# An antibody Fv and its variants against an Enterococcus PTS subunit

The target is PTS fructose transporter subunit IIB from Enterococcus.

Target sequence: MTKIVAVTACIAGIAHTYMAKANLEKFAKKKGLDIKVETQGAMGIENKLSISDVSEADVVIFAVDTNVSERGRFDGKPILTVGTSEVVKDGEETIDEAIALINK

Starting Fv, numbered sequentially along each chain: VH: EVQLVESGAEVKKPGSSVKVSCKASGDTSDVATFSWVRQAPGQGLEWMGGIIPFLEMANYAQKFQGRVTITADESTSTAYMELSSLRSEDTAVYYCARTEYYDPTGEGEVPVKEVWGQGTTVTVSS VL: QSALTQPASVSGSLGQSVTISCTGSSSNGFSKLPVSWYQQHPGKAPNLMIYDNKRPSGVSNRFSGSKSGNTASLTISGLQAEDEADYYCSSQATVLDVVFGGGTKLTVL

Backbone model:
């Protein structure tokens, strides 16, 4: 089963971060994909991805409007970077683009 | 600008259910929530729950879990709140509120736009 | 009980300033959450006055918000008769997780 990990982060900290996370989870579930989403916002890092989570992932999604904290965890992984607003507008396209990176 | 119109006042018997509607009109955004807040006579504001319509994702205050259901119809820009097993203490004004969320582009910018409906009076009496 | 504590009432004279407090729990992470302030006149819906210490368009600059630790404050300067109303604070852990304070009645003397 394809495994995706994601980080959501926005400047405001609660709305777009939360909604982007929910939309990624919705469309990953719709496509039968495994996903775990870390948020970096007003409360700091929540649902933090472990070393094993990242190691087991086939692709990483950064749904972000700011810098990702502790970005070194993701070195060597295929990474799709998009803004939070794009994920909120079209979570299915975001998931499809991430899958396409796995096969490159 | 967005305007909210709620359905009319209701008089209900104990044990029954009520369903209040809240219709949004104007230039609406997808990055928004509808919330339901009630206020009993002479009392404060009490958040009941809310929904993110495009996600069909709802959450409820623990006090109302199991009695309240919030739904939305994006085609009509309308949210609904249904409260079941009504009791006399459910007599209140029921407000809907709609909050649009924006990424701030500068320091000091307010990242929300929020509007409230006029309120729906629900009276529960035998 | 409300998780946010407000005084039941405050008063001030015309032209003076008043501050209304709102105290949250440290266990809920209140100090890191956005706090909103609402004004409600009798028979009317609440009106958002302050969001995360910022003033929405159309709200008088006499209203300001601040937060220190687990206490948020609404300050109203240059009190006018129309400021007499009920005031509620609110905090938001997520967009679908909201709590209100018990409310404060402001009397303008």

All structures and binding effects described here are computed predictions, and none is an experimental measurement.

## Step 1. L:Pro34Arg

The L:Pro34Arg variant is predicted to bind less strongly than its parent, the best design so far (L: and H: mark the light and heavy chains; target residues have no prefix). This CDR-L1 proline only grazes Ile14, and with arginine the complex cannot be placed reliably. A long, charged side chain may suit that nonpolar neighbour poorly, or the loop may need proline's stiffness. The starting design remains the parent.

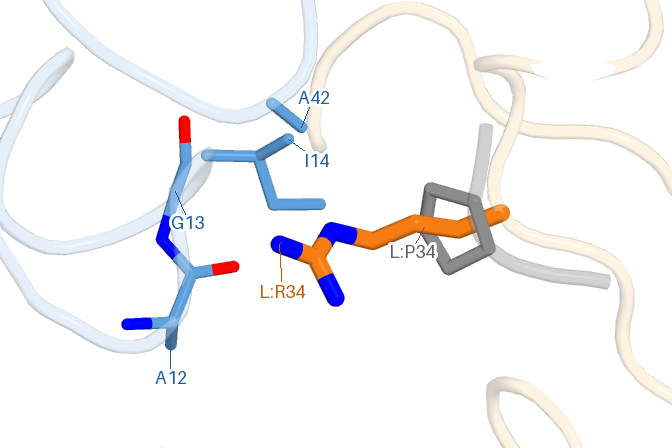
L:Pro34Arg laid onto the parent's pose, with the old side chain gray, the new one orange, and target residues Ala12, Gly13, Ile14 and Ala42 blue. These views use one predicted model apiece and draw its polar contacts as dashes; some don't hold up in repeat predictions, and the text doesn't count them.

## Step 2. L:Leu96Asn

L:Leu96Asn behaves as a poorer binder in the model. The leucine, in CDR-L3, lies at the edge of Tyr18, while the asparagine variant gives no trustworthy pose to inspect. Possibly a polar amide is a poor replacement for even a marginal hydrophobic contact with the ring. Leucine stays.

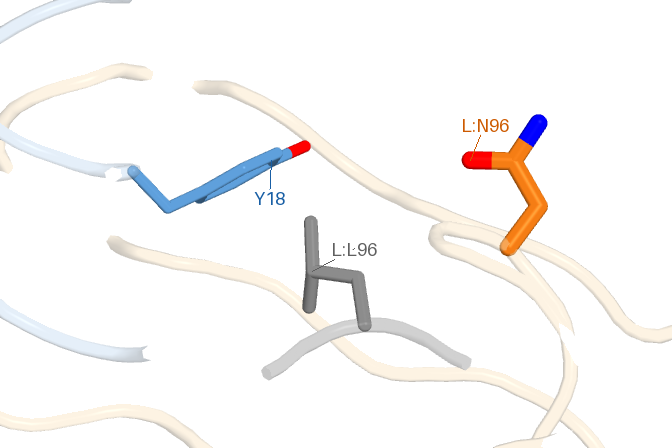
L:Leu96Asn laid onto the parent's pose, beside Tyr18.

## Step 3. H:Tyr102Val

Relative to the parent, H:Tyr102Val strengthens the predicted association. Both residues merely brush His16 from CDR-H3, and the visible change comes further along the loop. H:Pro104 gains a backbone-to-backbone hydrogen bond with Ile11 and settles against His16 and Asp65. Removing the bulky ring probably lets the loop seat more closely. The mutation is carried forward.

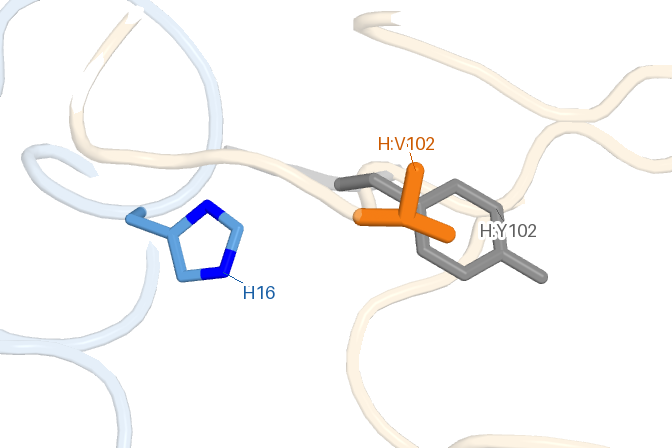
H:Tyr102Val with target residue His16.

## Step 4. L:Val95Pro

The L:Val95Pro variant is expected to bind more strongly than the parent. Valine rests against Ile14, Ala15 and Tyr18; proline keeps Ala15 and Tyr18 but trades Ile14 for Met19. Its compact, nonpolar ring seems to fit this face of the target helix, and its restricted backbone may also steady CDR-L3. Proline joins the parent.

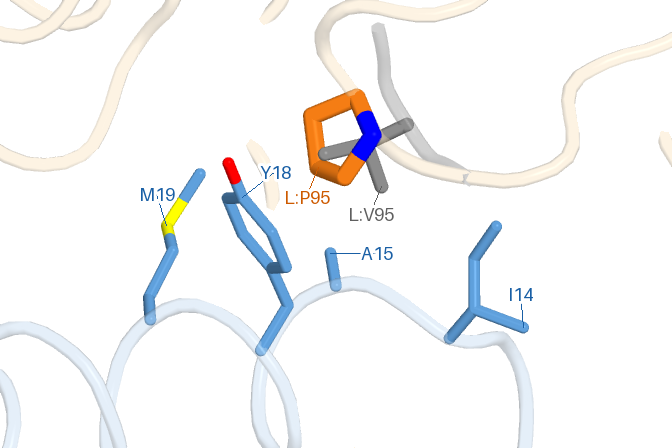
L:Val95Pro with Ile14, Ala15, Tyr18 and Met19.

## Step 5. L:Gly29Tyr

L:Gly29Tyr is modelled as a binder roughly equivalent to the parent. The CDR-L1 glycine hardly reaches Met43, whereas tyrosine lies against it. Aromatic rings generally pair well with methionine, so the benefit may be offset by the loss of glycine's backbone freedom. The mutation is not kept.

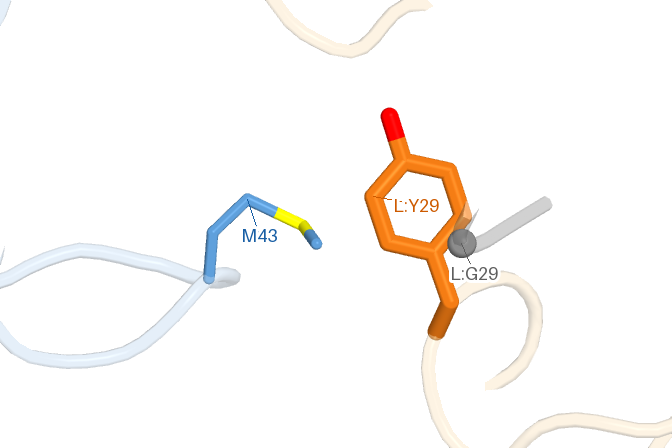
L:Gly29Tyr beside Met43.

## Step 6. L:Pro95Val and L:Asp97Asn

Together, L:Pro95Val and L:Asp97Asn greatly weaken the predicted association. The restored valine holds Ala15 but lacks proline's contacts with Tyr18 and Met19, and neither residue at L:97 engages the target consistently. Step 4 makes the loss of proline a likely contributor, although the share due to removing the aspartate's charge is unknown. Both mutations are dropped.

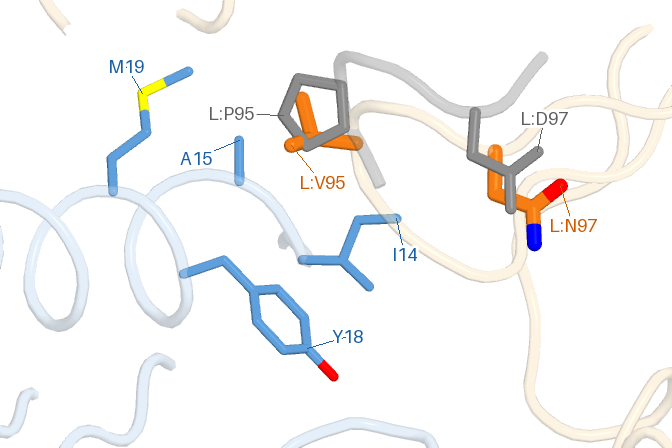
L:Pro95Val and L:Asp97Asn with Ile14, Ala15, Tyr18 and Met19.

## Step 7. L:Pro95Asn

The L:Pro95Asn variant is predicted to bind far less strongly than the parent. Its pose is too uncertain to show what becomes of proline's contacts with Ala15, Tyr18 and Met19. Asparagine would both loosen the backbone and bring a polar group to a largely nonpolar patch, and either could be costly. Proline stays.

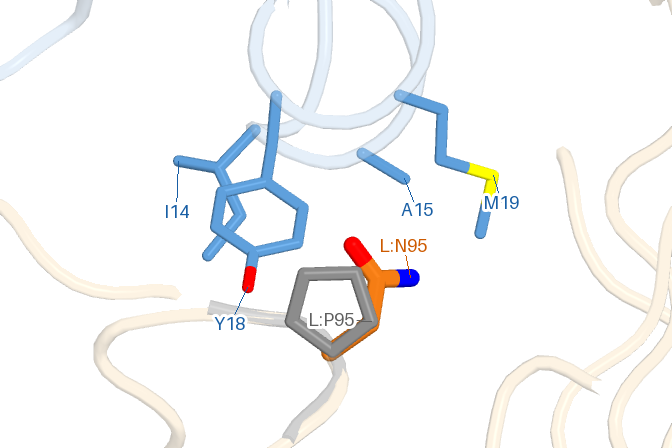
L:Pro95Asn laid onto the parent's pose, with Ile14, Ala15, Tyr18 and Met19.

## Step 8. H:Tyr101Thr

H:Tyr101Thr behaves much like the parent in computed binding. The CDR-H3 tyrosine covers Ala15 and Met19, while the shorter threonine meets His16 instead, and H:Asp103 gains a hydrogen bond to Ser85. The new interactions plausibly compensate for the lost aromatic packing. With no net gain, the parent keeps tyrosine.

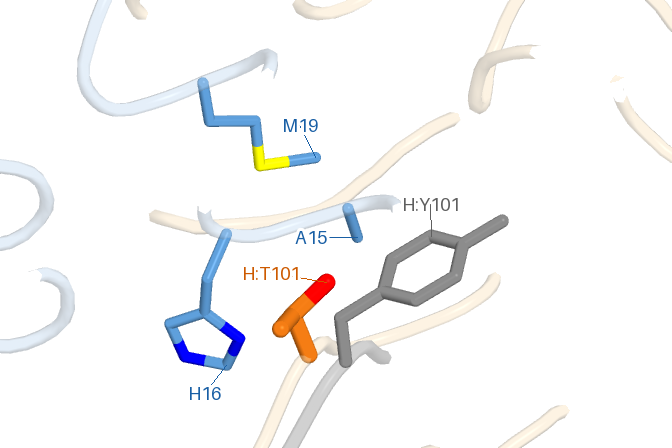
H:Tyr101Thr with Ala15, His16 and Met19.

## Step 9. H:Thr105Arg and L:Gln92Glu

Relative to the parent, H:Thr105Arg with L:Gln92Glu strengthens the modelled association. The contacts do not explain it: H:105 in CDR-H3 still only skims Ile11, and L:92 in CDR-L3 still lies against Ile14. Arginine could be attracted to the acidic Asp65 and Glu86, but neither mutation is tested alone, so neither can take the credit. Both are carried forward.

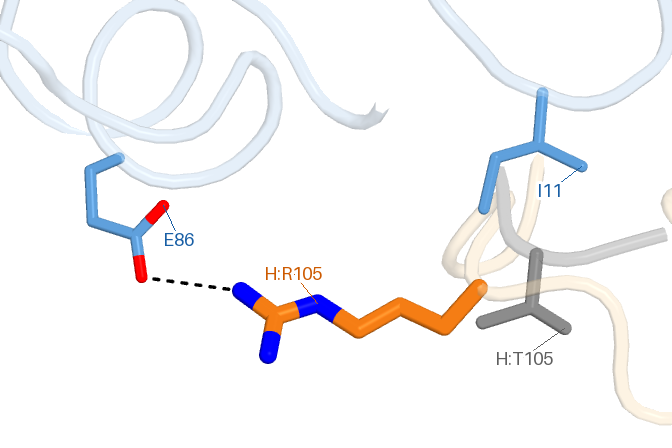
H:Thr105Arg with Ile11 and Glu86.

## Step 10. H:Tyr101Phe and L:Thr94Val

The variant carrying H:Tyr101Phe and L:Thr94Val is expected to bind less strongly than the parent. Each mutation removes a hydroxyl while preserving local packing, H:101 against Ala15 and Met19, and L:94 in CDR-L3 against Tyr18. Elsewhere, however, H:Met57 loses Ala22 and L:Pro34 loses Ile14. One or both hydroxyls may help position the loops. Neither mutation is kept.

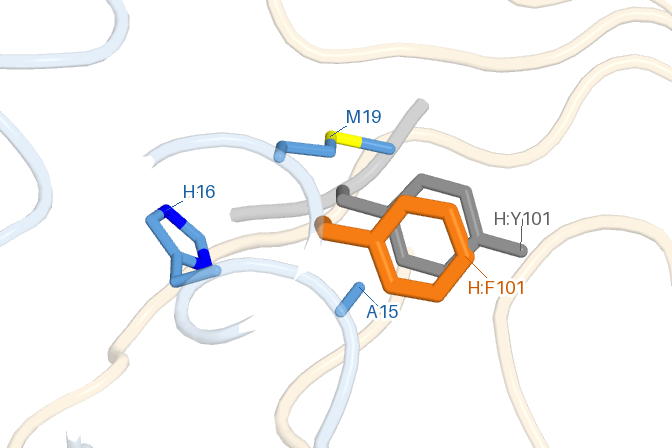
H:Tyr101Phe with Ala15, His16 and Met19.

## Step 11. H:Thr33Ile

H:Thr33Ile comes out as a weaker binder in the prediction. The CDR-H1 threonine scarcely reaches Met19, and isoleucine makes fuller contact with it, so the contacts alone do not account for the loss. The larger residue might crowd a methionine already surrounded by other binder side chains. Threonine is retained.

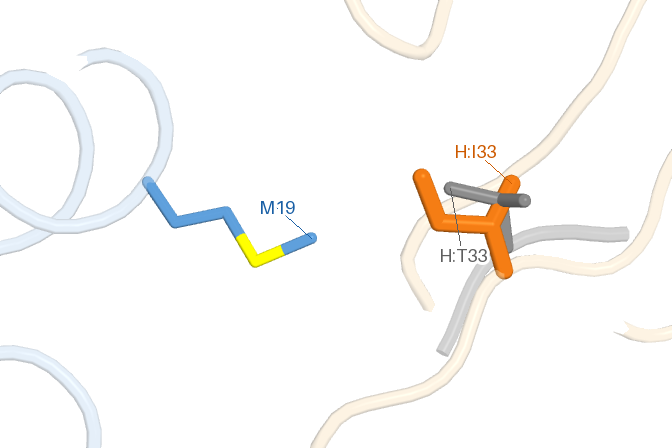
H:Thr33Ile beside Met19.

## Step 12. L:Leu96Phe

L:Leu96Phe sharply weakens the computed association. Phenylalanine presses against Tyr18, which leucine only grazes, but H:Met57 in CDR-H2 loses its contact with Ala22. Since that methionine also leans on Tyr18, the added ring may disturb how the two chains share this part of the helix. Leucine stays.

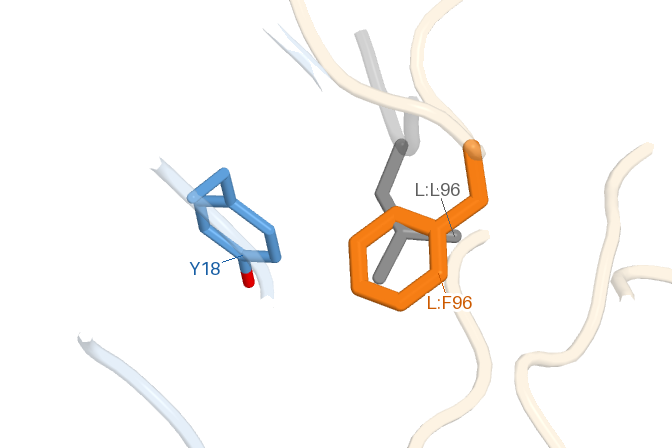
L:Leu96Phe beside Tyr18.

## Step 13. H:Ile52Pro and L:Thr94Trp

With H:Ile52Pro and L:Thr94Trp, the Fv is predicted to bind far less strongly than the parent. The CDR-H2 isoleucine sits against Tyr18 and Met19, whereas proline makes no lasting contact. Tryptophan extends beyond threonine's contact with Tyr18 to Ile14, Ala15 and Met19.

The pose also shifts. H:Pro53 now meets Met19 and H:Phe54 meets Ala22 and Asn23, but H:Phe54 loses its backbone hydrogen bond to Lys26, and H:Leu55 leaves Met19 and Ala22. A distorted CDR-H2, a wedging indole, or both could be responsible. The parent is unchanged.

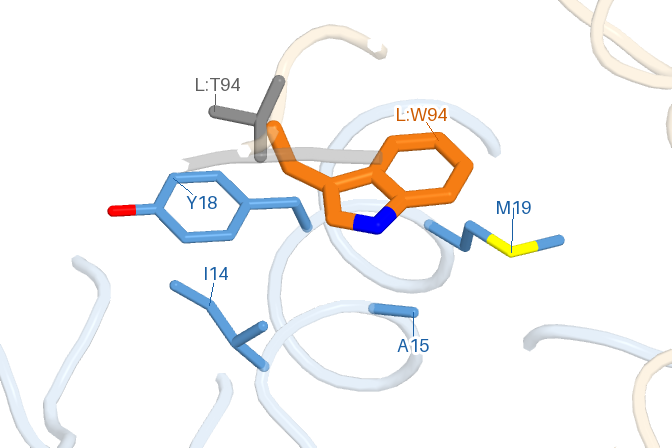
L:Thr94Trp with Ile14, Ala15, Tyr18 and Met19.

## Step 14. H:Glu56Arg and H:Tyr101Phe

Combining H:Glu56Arg with H:Tyr101Phe gives a much poorer binder in the model. The CDR-H2 glutamate lies just within reach of Lys26, while arginine finds no stable partner on the target. Phenylalanine again keeps Ala15 and Met19. Reversing a charge near lysine is plausibly unfavourable, but H:Tyr101Phe also appears in the weaker variant of step 10 and may contribute. Both are dropped.

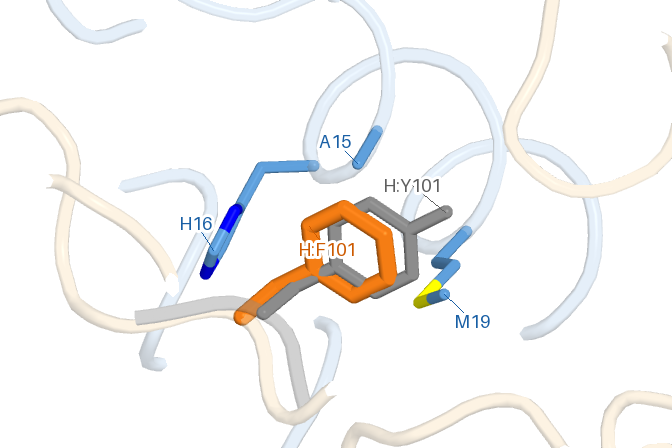
H:Tyr101Phe shown against Ala15, His16 and Met19.

## Step 15. L:Leu96Met

Relative to the parent, L:Leu96Met weakens the predicted association. Methionine stays as marginal to Tyr18 as leucine, and L:Pro95 even gains a contact with Ile14, so the contacts leave the result unexplained. With asparagine and phenylalanine also faring worse, leucine's particular shape may matter for supporting CDR-L3. It remains in place.

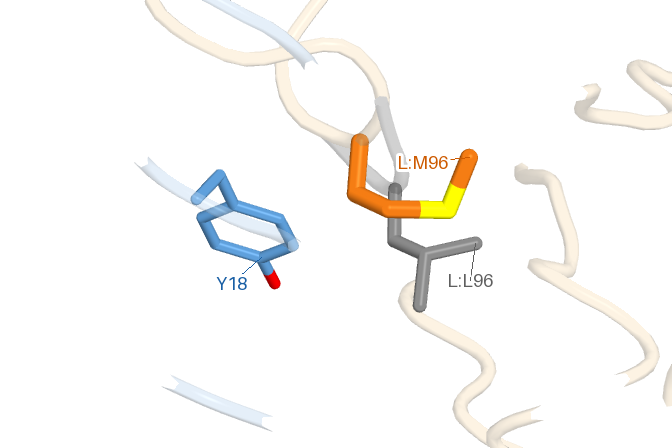
L:Leu96Met beside Tyr18.

## Step 16. L:Thr94Ile

The L:Thr94Ile variant is computed to bind less strongly than the parent. Isoleucine maintains the contact with Tyr18, but H:Met57 again comes away from Ala22. This single mutation agrees with the paired valine and tryptophan variants in suggesting that a small, hydroxyl-bearing residue suits L:94 better than a more hydrophobic one. Threonine stays.

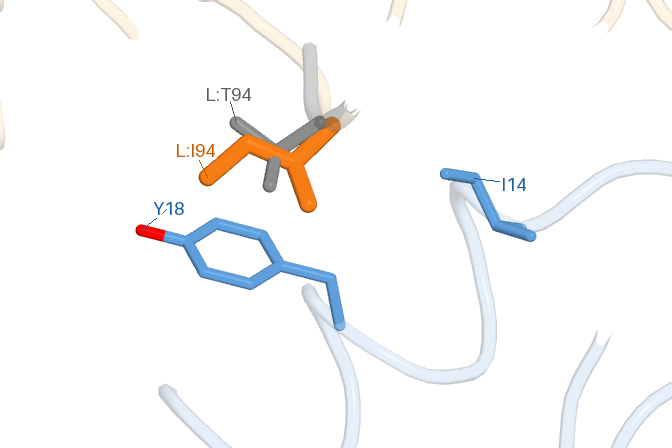
L:Thr94Ile with Ile14 and Tyr18.

## Step 17. L:Pro95Leu

L:Pro95Leu behaves as a compromised binder in the model. Leucine reaches Ala15, Tyr18 and Met19 just as proline does, yet H:Met57 loses Tyr18 and Ala22, and L:Pro34 loses Ile14. Given the valine result too, nonpolar character alone seems insufficient; proline's compact ring probably lets the neighbouring loops close in. The mutation is not kept.

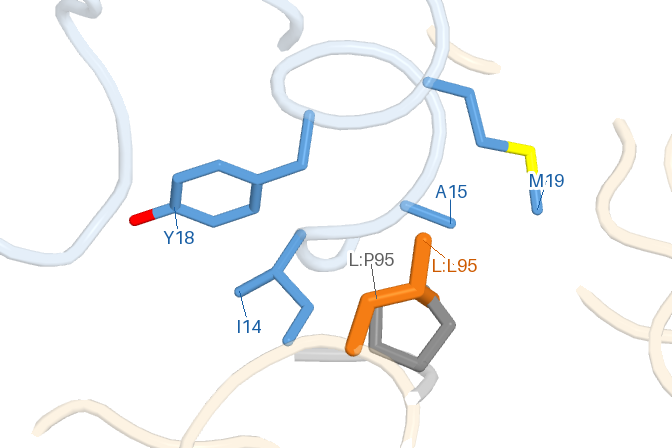
L:Pro95Leu with Ile14, Ala15, Tyr18 and Met19.

## Step 18. H:Val102Leu

H:Val102Leu strengthens the predicted association relative to the parent. Leucine, like valine, makes only glancing contact with His16, but its neighbour H:Asp103 gains a hydrogen bond to Ser85. As in step 3, the effect looks indirect, with the aliphatic side chain adjusting how CDR-H3 presents other residues. The mutation is kept.

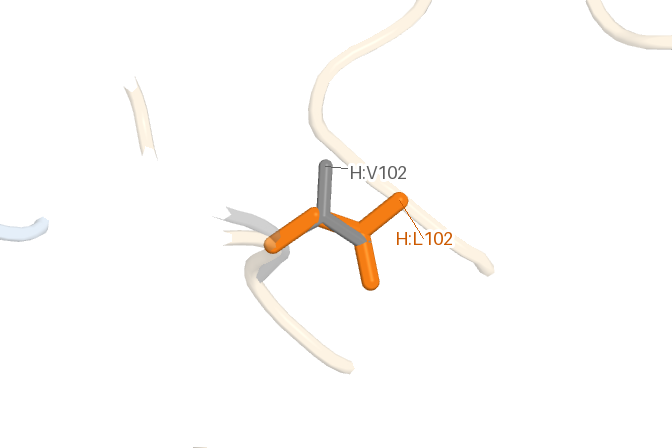
H:Val102Leu, with no target residue close enough to be drawn.

## The resulting design

The best design overall is the step 18 variant, which carries H:Tyr102Leu, H:Thr105Arg, L:Gln92Glu and L:Val95Pro relative to the start. It is predicted to bind far better than the starting Fv, and its interface is modelled with confidence.

Final sequence: VH: EVQLVESGAEVKKPGSSVKVSCKASGDTSDVATFSWVRQAPGQGLEWMGGIIPFLEMANYAQKFQGRVTITADESTSTAYMELSSLRSEDTAVYYCARTEYLDPRGEGEVPVKEVWGQGTTVTVSS VL: QSALTQPASVSGSLGQSVTISCTGSSSNGFSKLPVSWYQQHPGKAPNLMIYDNKRPSGVSNRFSGSKSGNTASLTISGLQAEDEADYYCSSEATPLDVVFGGGTKLTVL

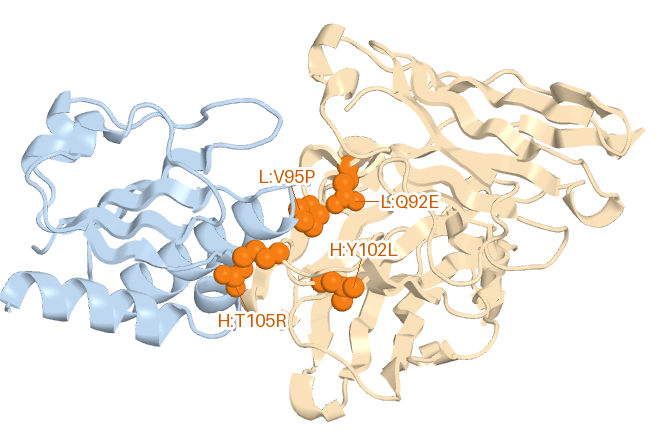
The whole final complex, with the target pale blue, the binder pale orange, and side chains that differ from the start as orange spheres.

## What this target wants from a binder

The predictions favour a closely fitted, mostly nonpolar surface over the target helix that carries Ala15, Tyr18, Met19 and Ala22. CDR-H2 supplies H:Ile52, H:Phe54, H:Leu55 and H:Met57, with H:Phe54 also reaching Val88 and hydrogen bonding through its backbone to Lys26. H:Tyr101 covers Ala15 and Met19, although threonine does about as well there.

On the light chain, the clearest preference is for proline at L:95, flanked by a small threonine at L:94 and leucine at L:96. L:Pro34 and L:Glu92 lie against Ile14, while L:Lys32 and L:Leu33 meet Ala42 and Met43.

In CDR-H3, the models prefer an aliphatic residue at H:102, leucine over valine and valine over tyrosine, apparently because it positions the residues that follow. H:Asp103 hydrogen bonds to Ser85, and H:Pro104 rests on Cys10 and His16. In the final complex H:Arg105 lies against Ile11 and forms salt bridges with Asp65 and Glu86, which argues for a positive charge there, though its benefit is seen only together with L:Gln92Glu.

The predictions disfavour replacing the prolines at L:34 and L:95, exchanging L:Leu96, or adding hydrophobic bulk at L:94 or H:33. Proline at H:52 and arginine at H:56 are also suspect, on the evidence of paired mutations only. Extra local contact is a poor guide at this site: several weaker variants keep or add packing while H:Met57 loses Ala22, so the favoured side chains are those that fit while leaving the neighbouring loops seated.